# Recognition of a bacterial pseudouridine synthase by a minibinder

The binder covered a patch of a bacterial pseudouridine synthase formed by two helical segments and their adjoining loops. Valine, isoleucine and leucine side chains gave this surface a hydrophobic center, bordered by acidic residues and arginines. Every structure and binding effect described here was a computational prediction, not a measurement.

Target sequence: MPHIRFRAVRPQDVAVLSEILTPKLAELTEAPVDYFTYEYIQTEFYKNGQIASGDPFIEVHWFDRGQECQDKVAKEITSRVKELIGDKDIVVYFFDLKKSAYYENGNHFG

Starting minibinder, 93 residues: SVEEKILKLIEKYYGKAAQSSPDRASEKAPEPYGELYKKGFSLYRKLIRQMYKKGLMKLASKFRKANDALEEKGLYEEAVDFIEKLIEILENN

Predicted starting complex, target first:
Amino acid sequence: MPHIRFRAVRPQDVAVLSEILTPKLAELTEAPVDYFTYEYIQTEFYKNGQIASGDPFIEVHWFDRGQECQDKVAKEITSRVKELIGDKDIVVYFFDLKKSAYYENGNHFG
Amino acid sequence: SVEEKILKLIEKYYGKAAQSSPDRASEKAPEPYGELYKKGFSLYRKLIRQMYKKGLMKLASKFRKANDALEEKGLYEEAVDFIEKLIEILENN
């Protein structure tokens, strides 16, 4: 159920991150390993009218699990991404999903 | 050490990219999901997983810098060869 989306991270990096992140994230969130989905989002960045490189922007869409859990998840994602892609500013942003607005097979979780 | 072998190979392949003349003969990168791309994708994942399991992720970004330099010069087959040799080092040590 946590949906993790990667901008400015190559598909092969998203693929391997999906493998190395899931065991620890499942532990930190106390959720089954099969809840986690990982998306590559192809994005063009622009600066001053020109195509530019962008820094990794990672979105976690989930049901809120409190600030302490959120901090641990953000730190884990940041660490694994920095180890893989080196010195870049890594942004991790959390979207708190409203359960009554989240439908799976026509039924919401609220 | 395994780390020294990896670092020496990284330096060797980074040097190949640095010594390469600008090469425009291969201006087209491998097509996404073509055979060379698929092979490189699969080997990249295998390499990084092995580095992770062996506690060698501190070397991953150095490998990537060298690999990216090869690809920027159009040395795509050399990039795949580089990954294969790194995997051999990890599997034999």

The binder presented its second and third helices to the target. Helix 2 lay across target Val16, Ile20 and Leu84, while helix 3 reached target Arg10, Asp13 and the stretch from Glu83 to Ile85. Throughout, residues numbered 10 to 20 and 80 to 88 are the target's, and all others are the binder's. Each design was made from, and compared with, the best design so far.

## Design 1

This design put leucine in place of Ile48, lysine in place of Arg64 and asparagine in place of Asp68. Ile48 had rested against target Val16 and Leu84, while Arg64 and Asp68 had formed salt bridges with Asp13 and Arg10, respectively. The mutations were predicted to impair binding severely. No reliable complex emerged, suggesting that even conservative changes could upset the fit or the charge pairing.

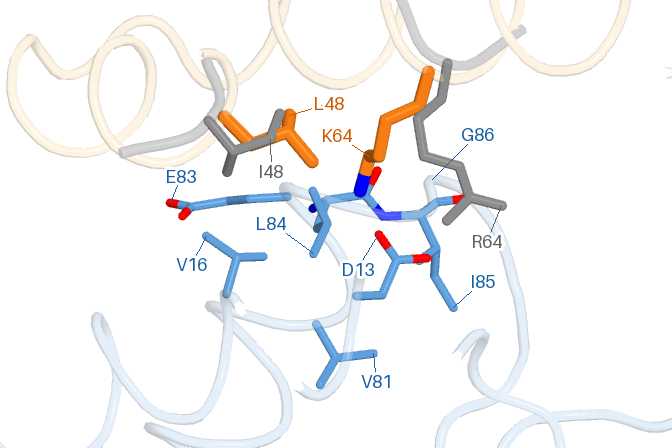
Lysine in place of Arg64 and leucine in place of Ile48, overlaid on the earlier pose, with old side chains gray, new ones orange and target residues, including Asp13, Val16 and Leu84, blue. Throughout, dashed lines are the polar contacts of just the one model drawn; the discussion ignores those that don't recur across predictions.

## Design 2

The mutations were isoleucine in place of Arg45, lysine in place of Arg49, phenylalanine in place of Tyr52 and aspartate in place of Ser61. Both arginines had paired with target Glu19, Tyr52 had met Ile20 and Arg80, and Ser61 had grazed Glu83 through Gly86. Predicted binding was essentially unchanged, and the starting design was retained. Lys49 and Phe52 preserved their predecessors' contacts, while Ile45 lay against Ala15 and Val16, perhaps offsetting its lost salt bridge.

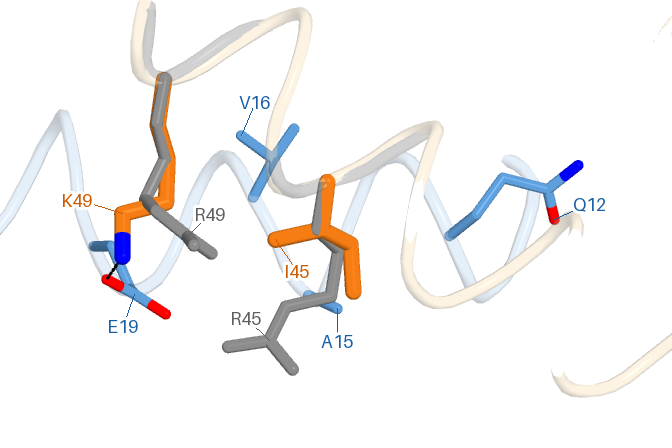
Isoleucine in place of Arg45 and lysine in place of Arg49, beside target Ala15, Val16 and Glu19.

## Design 3

Threonine in place of Phe41 accompanied leucine in place of both Ser61 and Arg64. Phe41 had covered target Pro11, Gln12 and Ala15, Ser61 had made only glancing contact, and Arg64 had paired with Asp13. The calculation strongly disfavored the set and left the binder's position uncertain. Losing both an aromatic surface and a salt bridge was a plausible cause.

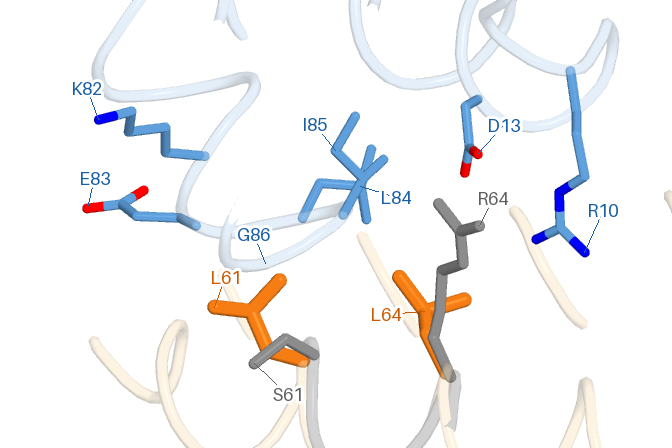
Leucine in place of Ser61 and Arg64, overlaid on the earlier pose near target Arg10, Asp13 and Ile85.

## Design 4

Here the binder carried alanine in place of Arg45, arginine in place of Ile48 and glutamine in place of Met57. On the target, Arg45 had touched Ala15 and Glu19, Ile48 the hydrophobic center, and Met57 Glu83. The combination was computed to be highly unfavorable, with no dependable binding geometry. Burying a charge against Val16 and Leu84 would probably have been costly.

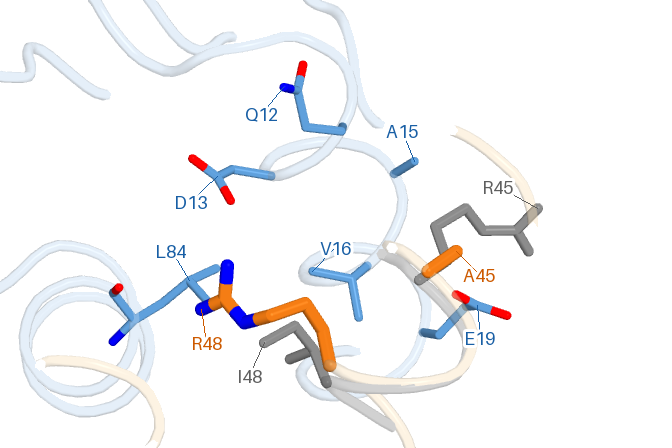
Arginine in place of Ile48 and alanine in place of Arg45, overlaid on the earlier pose near target Val16, Glu19 and Leu84.

## Design 5

Histidine in place of Arg45, glutamine in place of Tyr52 and phenylalanine in place of Met57 altered partners of target Glu19, Ile20 and Glu83, respectively. Together they were predicted to impair binding greatly. His45 hydrogen-bonded to Glu19 and Phe57 reached Ile20, Glu83 and Leu84, but Gln52 only brushed Ile20. The new contacts apparently could not replace the lost tyrosine ring and salt bridge.

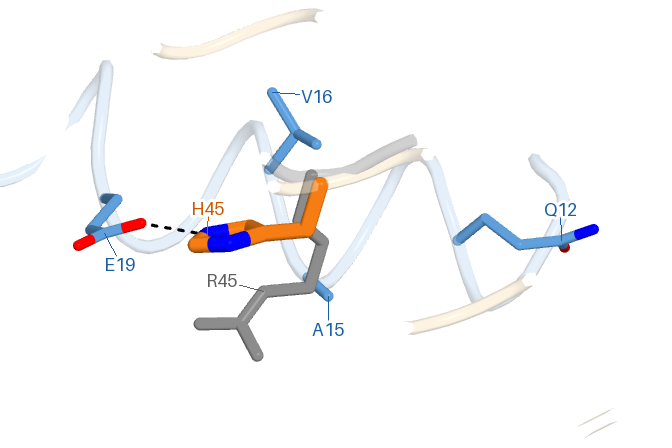
Histidine in place of Arg45, beside target Ala15, Val16 and Glu19.

## Design 6

This design had serine in place of Val2, leucine in place of Met57, valine in place of Ala60 and glutamate in place of Asn67. Only Met57 and Ala60 had steadily touched the target, at Glu83 and Leu84. The set was disfavored by the calculation. Those contacts persisted, and Glu67 gained a salt bridge to Arg10 while Asp68 lost its own, so the acids may simply have competed.

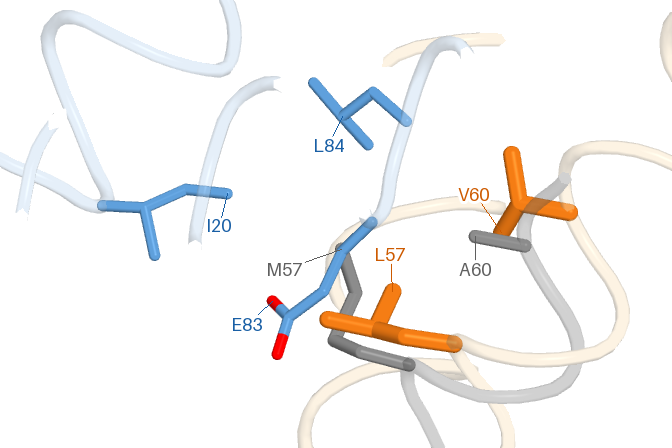
Valine in place of Ala60 and leucine in place of Met57, beside target Ile20, Glu83 and Leu84.

## Design 7

Arginine in place of Tyr44 came with leucine in place of Ser61 and valine in place of Glu71. Tyr44 had hydrogen-bonded to target Arg10 and Asp13, whereas the other two had scarcely reached the target. The mutations were computed to be very unfavorable, and no well-defined complex formed. An arginine here might have broken those hydrogen bonds and repelled Arg10.

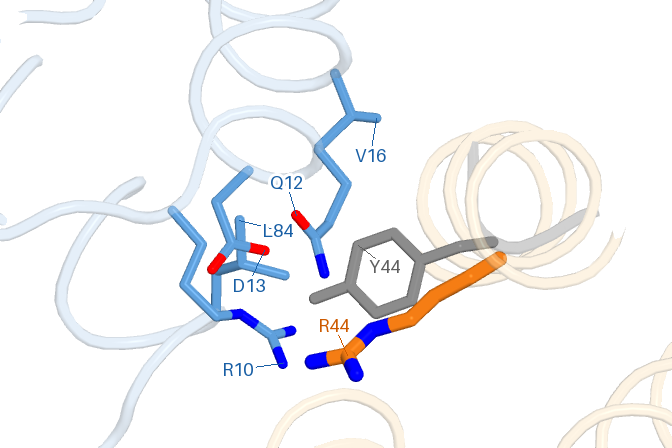
Arginine in place of Tyr44, overlaid on the earlier pose near target Arg10, Gln12 and Asp13.

## Design 8

The mutations were lysine in place of both Glu27 and Ser61, asparagine in place of Arg64 and glutamate in place of Ala69. Ser61 had grazed the target around Gly86, and Arg64 had paired with Asp13 while lying near the like-charged Arg10. The set was predicted to improve binding, and all four mutations were carried forward in the best design so far.

Lys61 lay against Gly86, formed a salt bridge with Asp87 and shared a backbone hydrogen bond with Glu83. Asn64 hydrogen-bonded to Arg10 and the Leu84 backbone. Positions 27 and 69 had no steady contact before or after. Relieved repulsion and a closer hold on the target loop probably helped, although no mutation was tested alone.

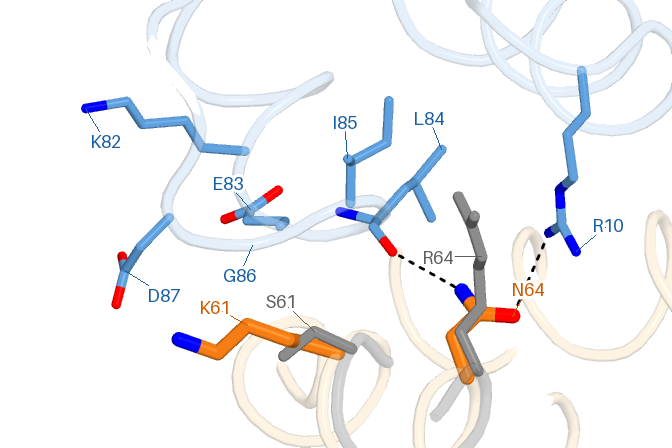
Lysine in place of Ser61 and asparagine in place of Arg64, beside target Arg10, Glu83, Leu84 and Asp87.

## Design 9

This design put leucine in place of Ile48, proline in place of Arg49, alanine in place of Tyr52 and valine in place of Met57. The old residues had collectively covered target Val16, Glu19, Ile20, Glu83 and Leu84. The calculation heavily disfavored the result and could not place the binder reliably. Proline may have distorted helix 2 while the smaller side chains thinned the packing.

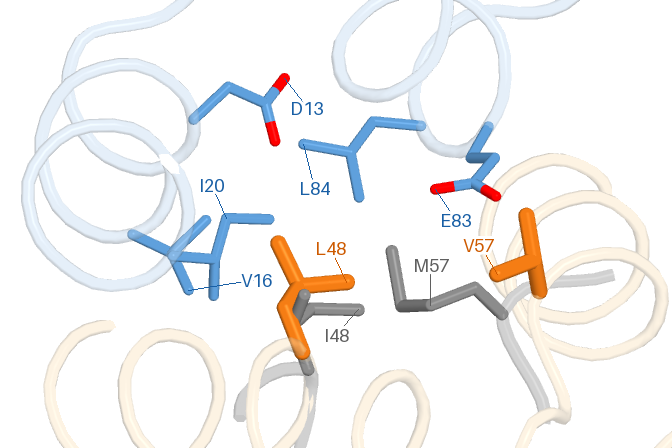
Valine in place of Met57 and leucine in place of Ile48, overlaid on the earlier pose near target Val16, Glu83 and Leu84.

## Design 10

Tyrosine in place of Phe41 and valine in place of Ala60 accompanied arginine in place of Lys61 and glutamine in place of Asn64. The old residues' target partners had included Pro11, Leu84 (lightly), Asp87 and Arg10, respectively. The mutations were predicted to impair binding. Val60 settled against Leu84, but the other three of those contacts disappeared, as did the salt bridge from Asp68 to Arg10. The larger side chains perhaps fitted the polar border less well.

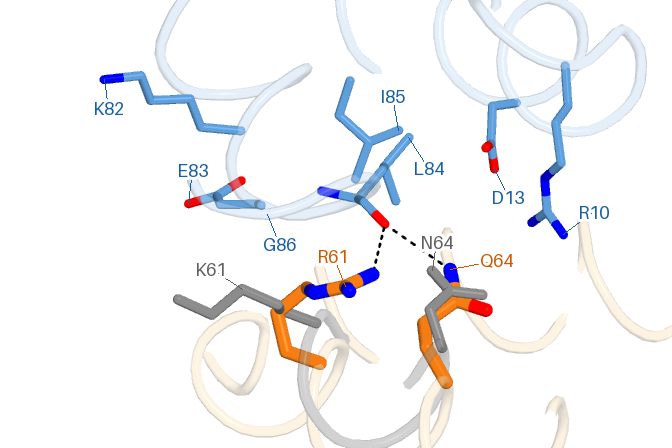
Arginine in place of Lys61 and glutamine in place of Asn64, beside target Arg10, Leu84 and Gly86.

## Design 11

The binder received leucine in place of both Arg45 and Ile48, lysine in place of Arg49 and arginine in place of Lys61. The old arginines had paired with target Glu19, Ile48 had met Val16 and Leu84, and Lys61 had reached Asp87. This combination was computed to be strongly unfavorable. Its geometry was too uncertain to explain why, although leucine at 48 had also featured in designs 1 and 9.

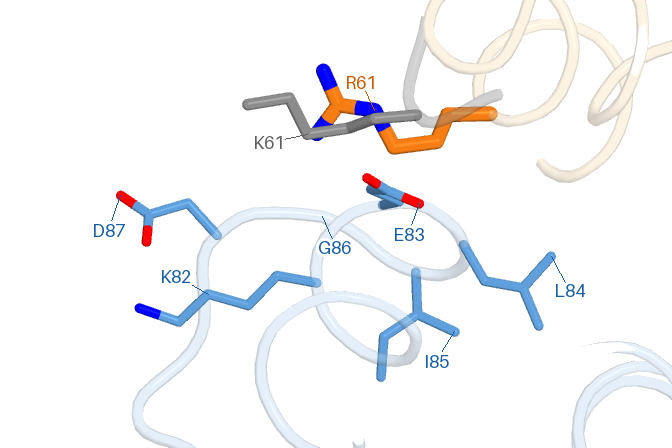
Arginine in place of Lys61, beside target Glu83, Gly86 and Asp87.

## Design 12

Lysine in place of Arg45, asparagine in place of Met57 and methionine in place of Asn64 changed partners of target Glu19, Glu83 and Arg10, respectively. They were predicted to impair binding sharply, and no trustworthy arrangement was found. Likely liabilities were the smaller nonpolar surface at 57 and the loss of a hydrogen-bonding amide at 64.

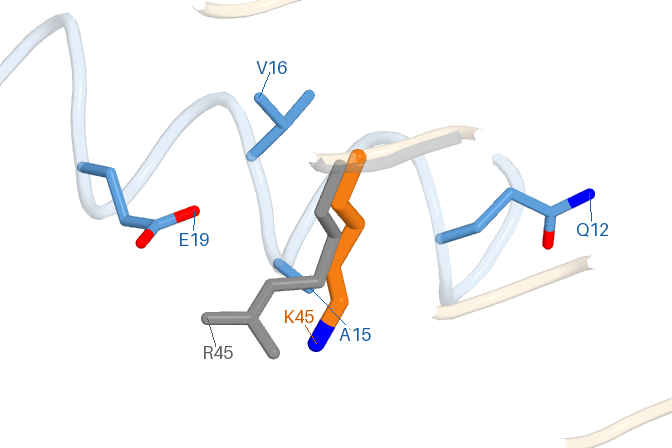
Lysine in place of Arg45, overlaid on the earlier pose near target Ala15, Val16 and Glu19.

## Design 13

This design had alanine in place of Tyr44, phenylalanine in place of Ile48 and lysine in place of Met57. Tyr44 had bonded to target Arg10 and Asp13, and the other two had shared Leu84. The set was strongly disfavored by the calculation, which gave no reliable interface. Alanine could not supply tyrosine's hydrogen bonds, and phenylalanine may have crowded the center.

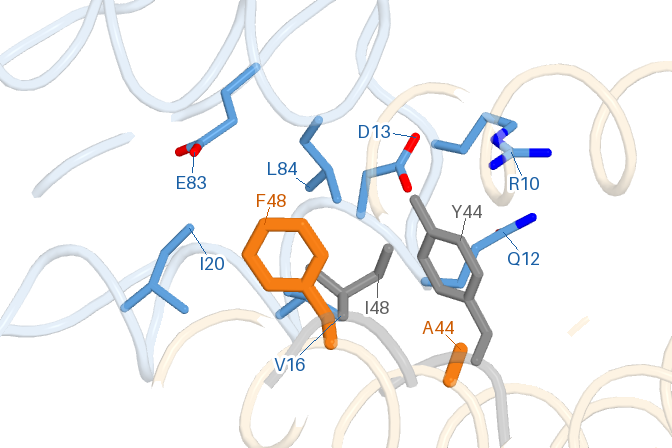
Alanine in place of Tyr44 and phenylalanine in place of Ile48, beside target Arg10, Asp13, Val16 and Leu84.

## Design 14

The mutations were isoleucine in place of Phe41, leucine in place of Tyr44, valine in place of Ile48 and serine in place of Asp68. These positions had contacted target Leu84 and much of the stretch from Arg10 to Val16. The result was computed to be highly unfavorable, leaving the complex unresolved. Smaller side chains presumably could not reproduce the original shapes and polar bonds.

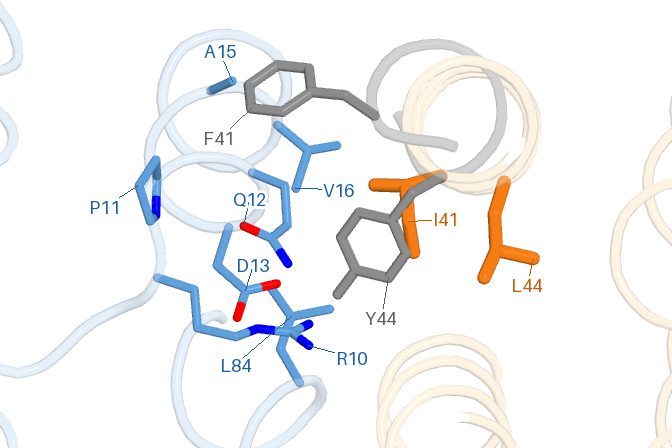
Leucine in place of Tyr44 and isoleucine in place of Phe41, overlaid on the earlier pose near target Arg10, Pro11, Gln12 and Asp13.

## Design 15

Alanine in place of Lys8 and proline in place of Ala29 accompanied valine in place of Arg45. Only Arg45 had steadily touched the target, at Ala15 and Glu19. The calculation favored this set, which was carried forward in the best design so far.

Val45 rested on target Val16, which Tyr44 now also reached. Arg49 kept its salt bridge to Glu19, although Lys61 lost its bridge to Asp87 and Met57 left Leu84. Better coverage of Val16 may have outweighed these losses. Ala8 in helix 1 and Pro29 in a loop remained off the interface but could have steadied the fold.

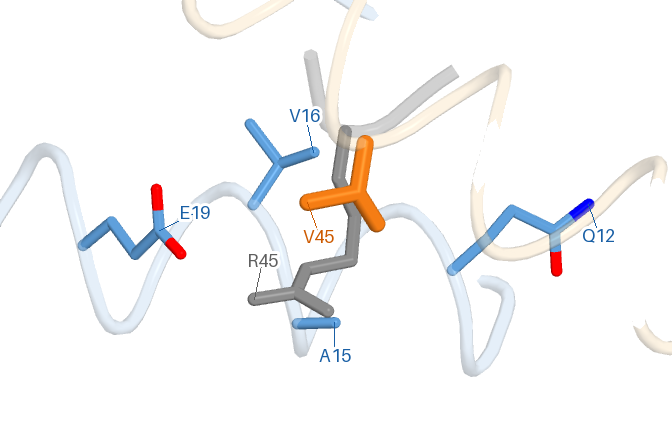
Valine in place of Arg45, beside target Ala15, Val16 and Glu19.

## Design 16

Tryptophan in place of Tyr52, arginine in place of Met57 and aspartate in place of Lys61 altered residues lying against target Ile20, Glu83 and Gly86, respectively. The mutations were predicted to impair binding severely, and the binder's placement became unreliable. Added bulk, or an acid near Glu83 and Asp87, might have contributed, although design 2 had tolerated Asp61.

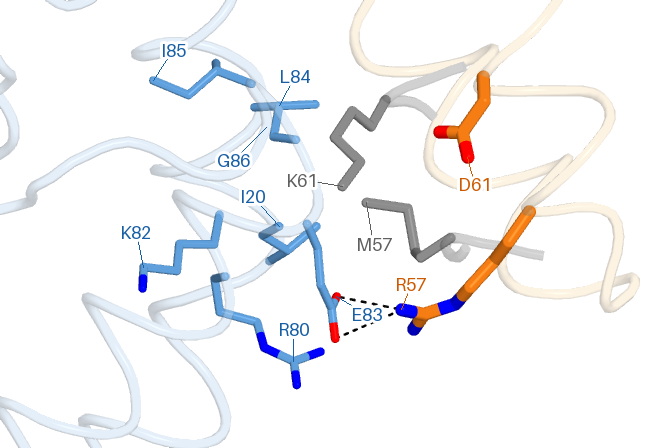
Arginine in place of Met57 and aspartate in place of Lys61, beside target Ile20, Glu83 and Gly86.

## Design 17

This design put alanine in place of Val45, glutamine in place of Lys61, histidine in place of Asn64 and lysine in place of Asp68. Val45 had touched target Val16, Lys61 had met Glu83 and Gly86, and the other two had engaged Arg10. The set was computed to be unfavorable. Gln61 bonded to the target backbone, His64 to Asp13, and Glu71 took over the salt bridge to Arg10. However, Ala45 hardly reached Val16, and Lys68 lay near the positive Arg10 and Lys88, which probably outweighed those gains.

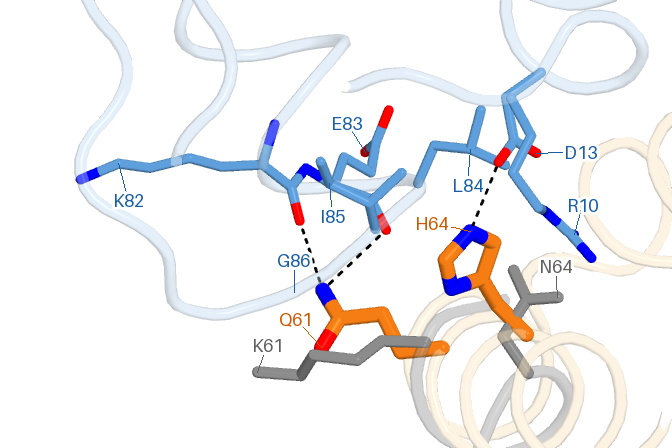
Glutamine in place of Lys61 and histidine in place of Asn64, beside target Asp13, Lys82, Glu83 and Ile85.

## Design 18

The binder carried glutamate in place of Tyr37, serine in place of Arg49 and lysine in place of Ala60. Tyr37 had skimmed target Pro11, Arg49 had paired with Glu19, and Ala60 had brushed Glu83 and Leu84. The calculation strongly disfavored the design and yielded no dependable complex. Serine probably left Glu19 unpaired, and lysine may have lacked room.

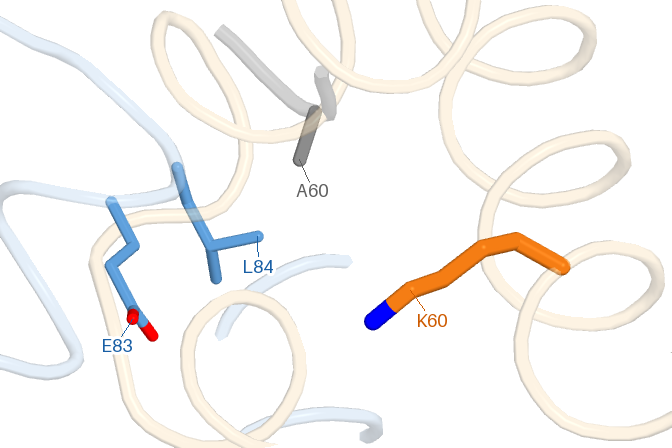
Lysine in place of Ala60, overlaid on the earlier pose near target Glu83 and Leu84.

## Design 19

Histidine in place of Phe41 and methionine in place of Tyr52 came with glutamine in place of both Arg49 and Lys61. Their former target contacts included Ala15, Ile20, Glu19 and Gly86, respectively. The mutations were predicted to impair binding greatly. Met52 and Gln61 kept similar contacts, but His41 missed Ala15, and Gln49 offered Glu19 only a hydrogen bond. Tyr44 lost its bond to Arg10, and Asn64 rearranged its bonding, so several losses may have accumulated.

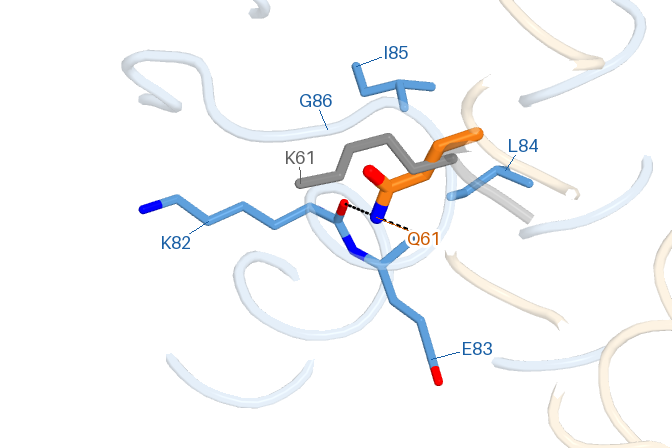
Glutamine in place of Lys61, beside target Glu83, Leu84 and Gly86.

## The resulting binder

Design 15 was the best overall and was predicted to bind better than the start. It combined Lys27, Lys61, Asn64 and Glu69 from design 8 with Ala8, Pro29 and Val45.

Final sequence: SVEEKILALIEKYYGKAAQSSPDRASKKPPEPYGELYKKGFSLYVKLIRQMYKKGLMKLAKKFNKANDELEEKGLYEEAVDFIEKLIEILENN

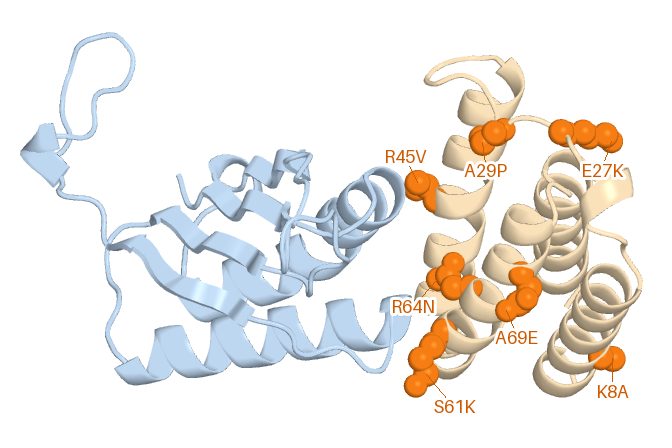
The final complex, with the target pale blue, the binder pale orange and side chains differing from the start as orange spheres.

## What the target asked of a binder

Because mutations came in groups, preferences at single positions remained inferences. On binder helix 2, the predictions favored isoleucine at 48 against target Val16 and Leu84, flanked by aromatic rings: Phe41 over Pro11, Gln12 and Ala15, Tyr44 bonding to Arg10 and Asp13, and tyrosine or phenylalanine at 52 over Ile20. Position 45 accepted a β-branched hydrophobic residue against Val16, with a positive residue at 49 pairing with Glu19.

On helix 3, they favored methionine at 57 against target Glu83, a small residue at 60, lysine at 61 beside Gly86, and a neutral asparagine at 64 and an aspartate at 68 facing Arg10. They disfavored designs that replaced Ile48 even conservatively, removed the aromatic rings, put charge into the hydrophobic center or brought positive side chains toward target Arg10.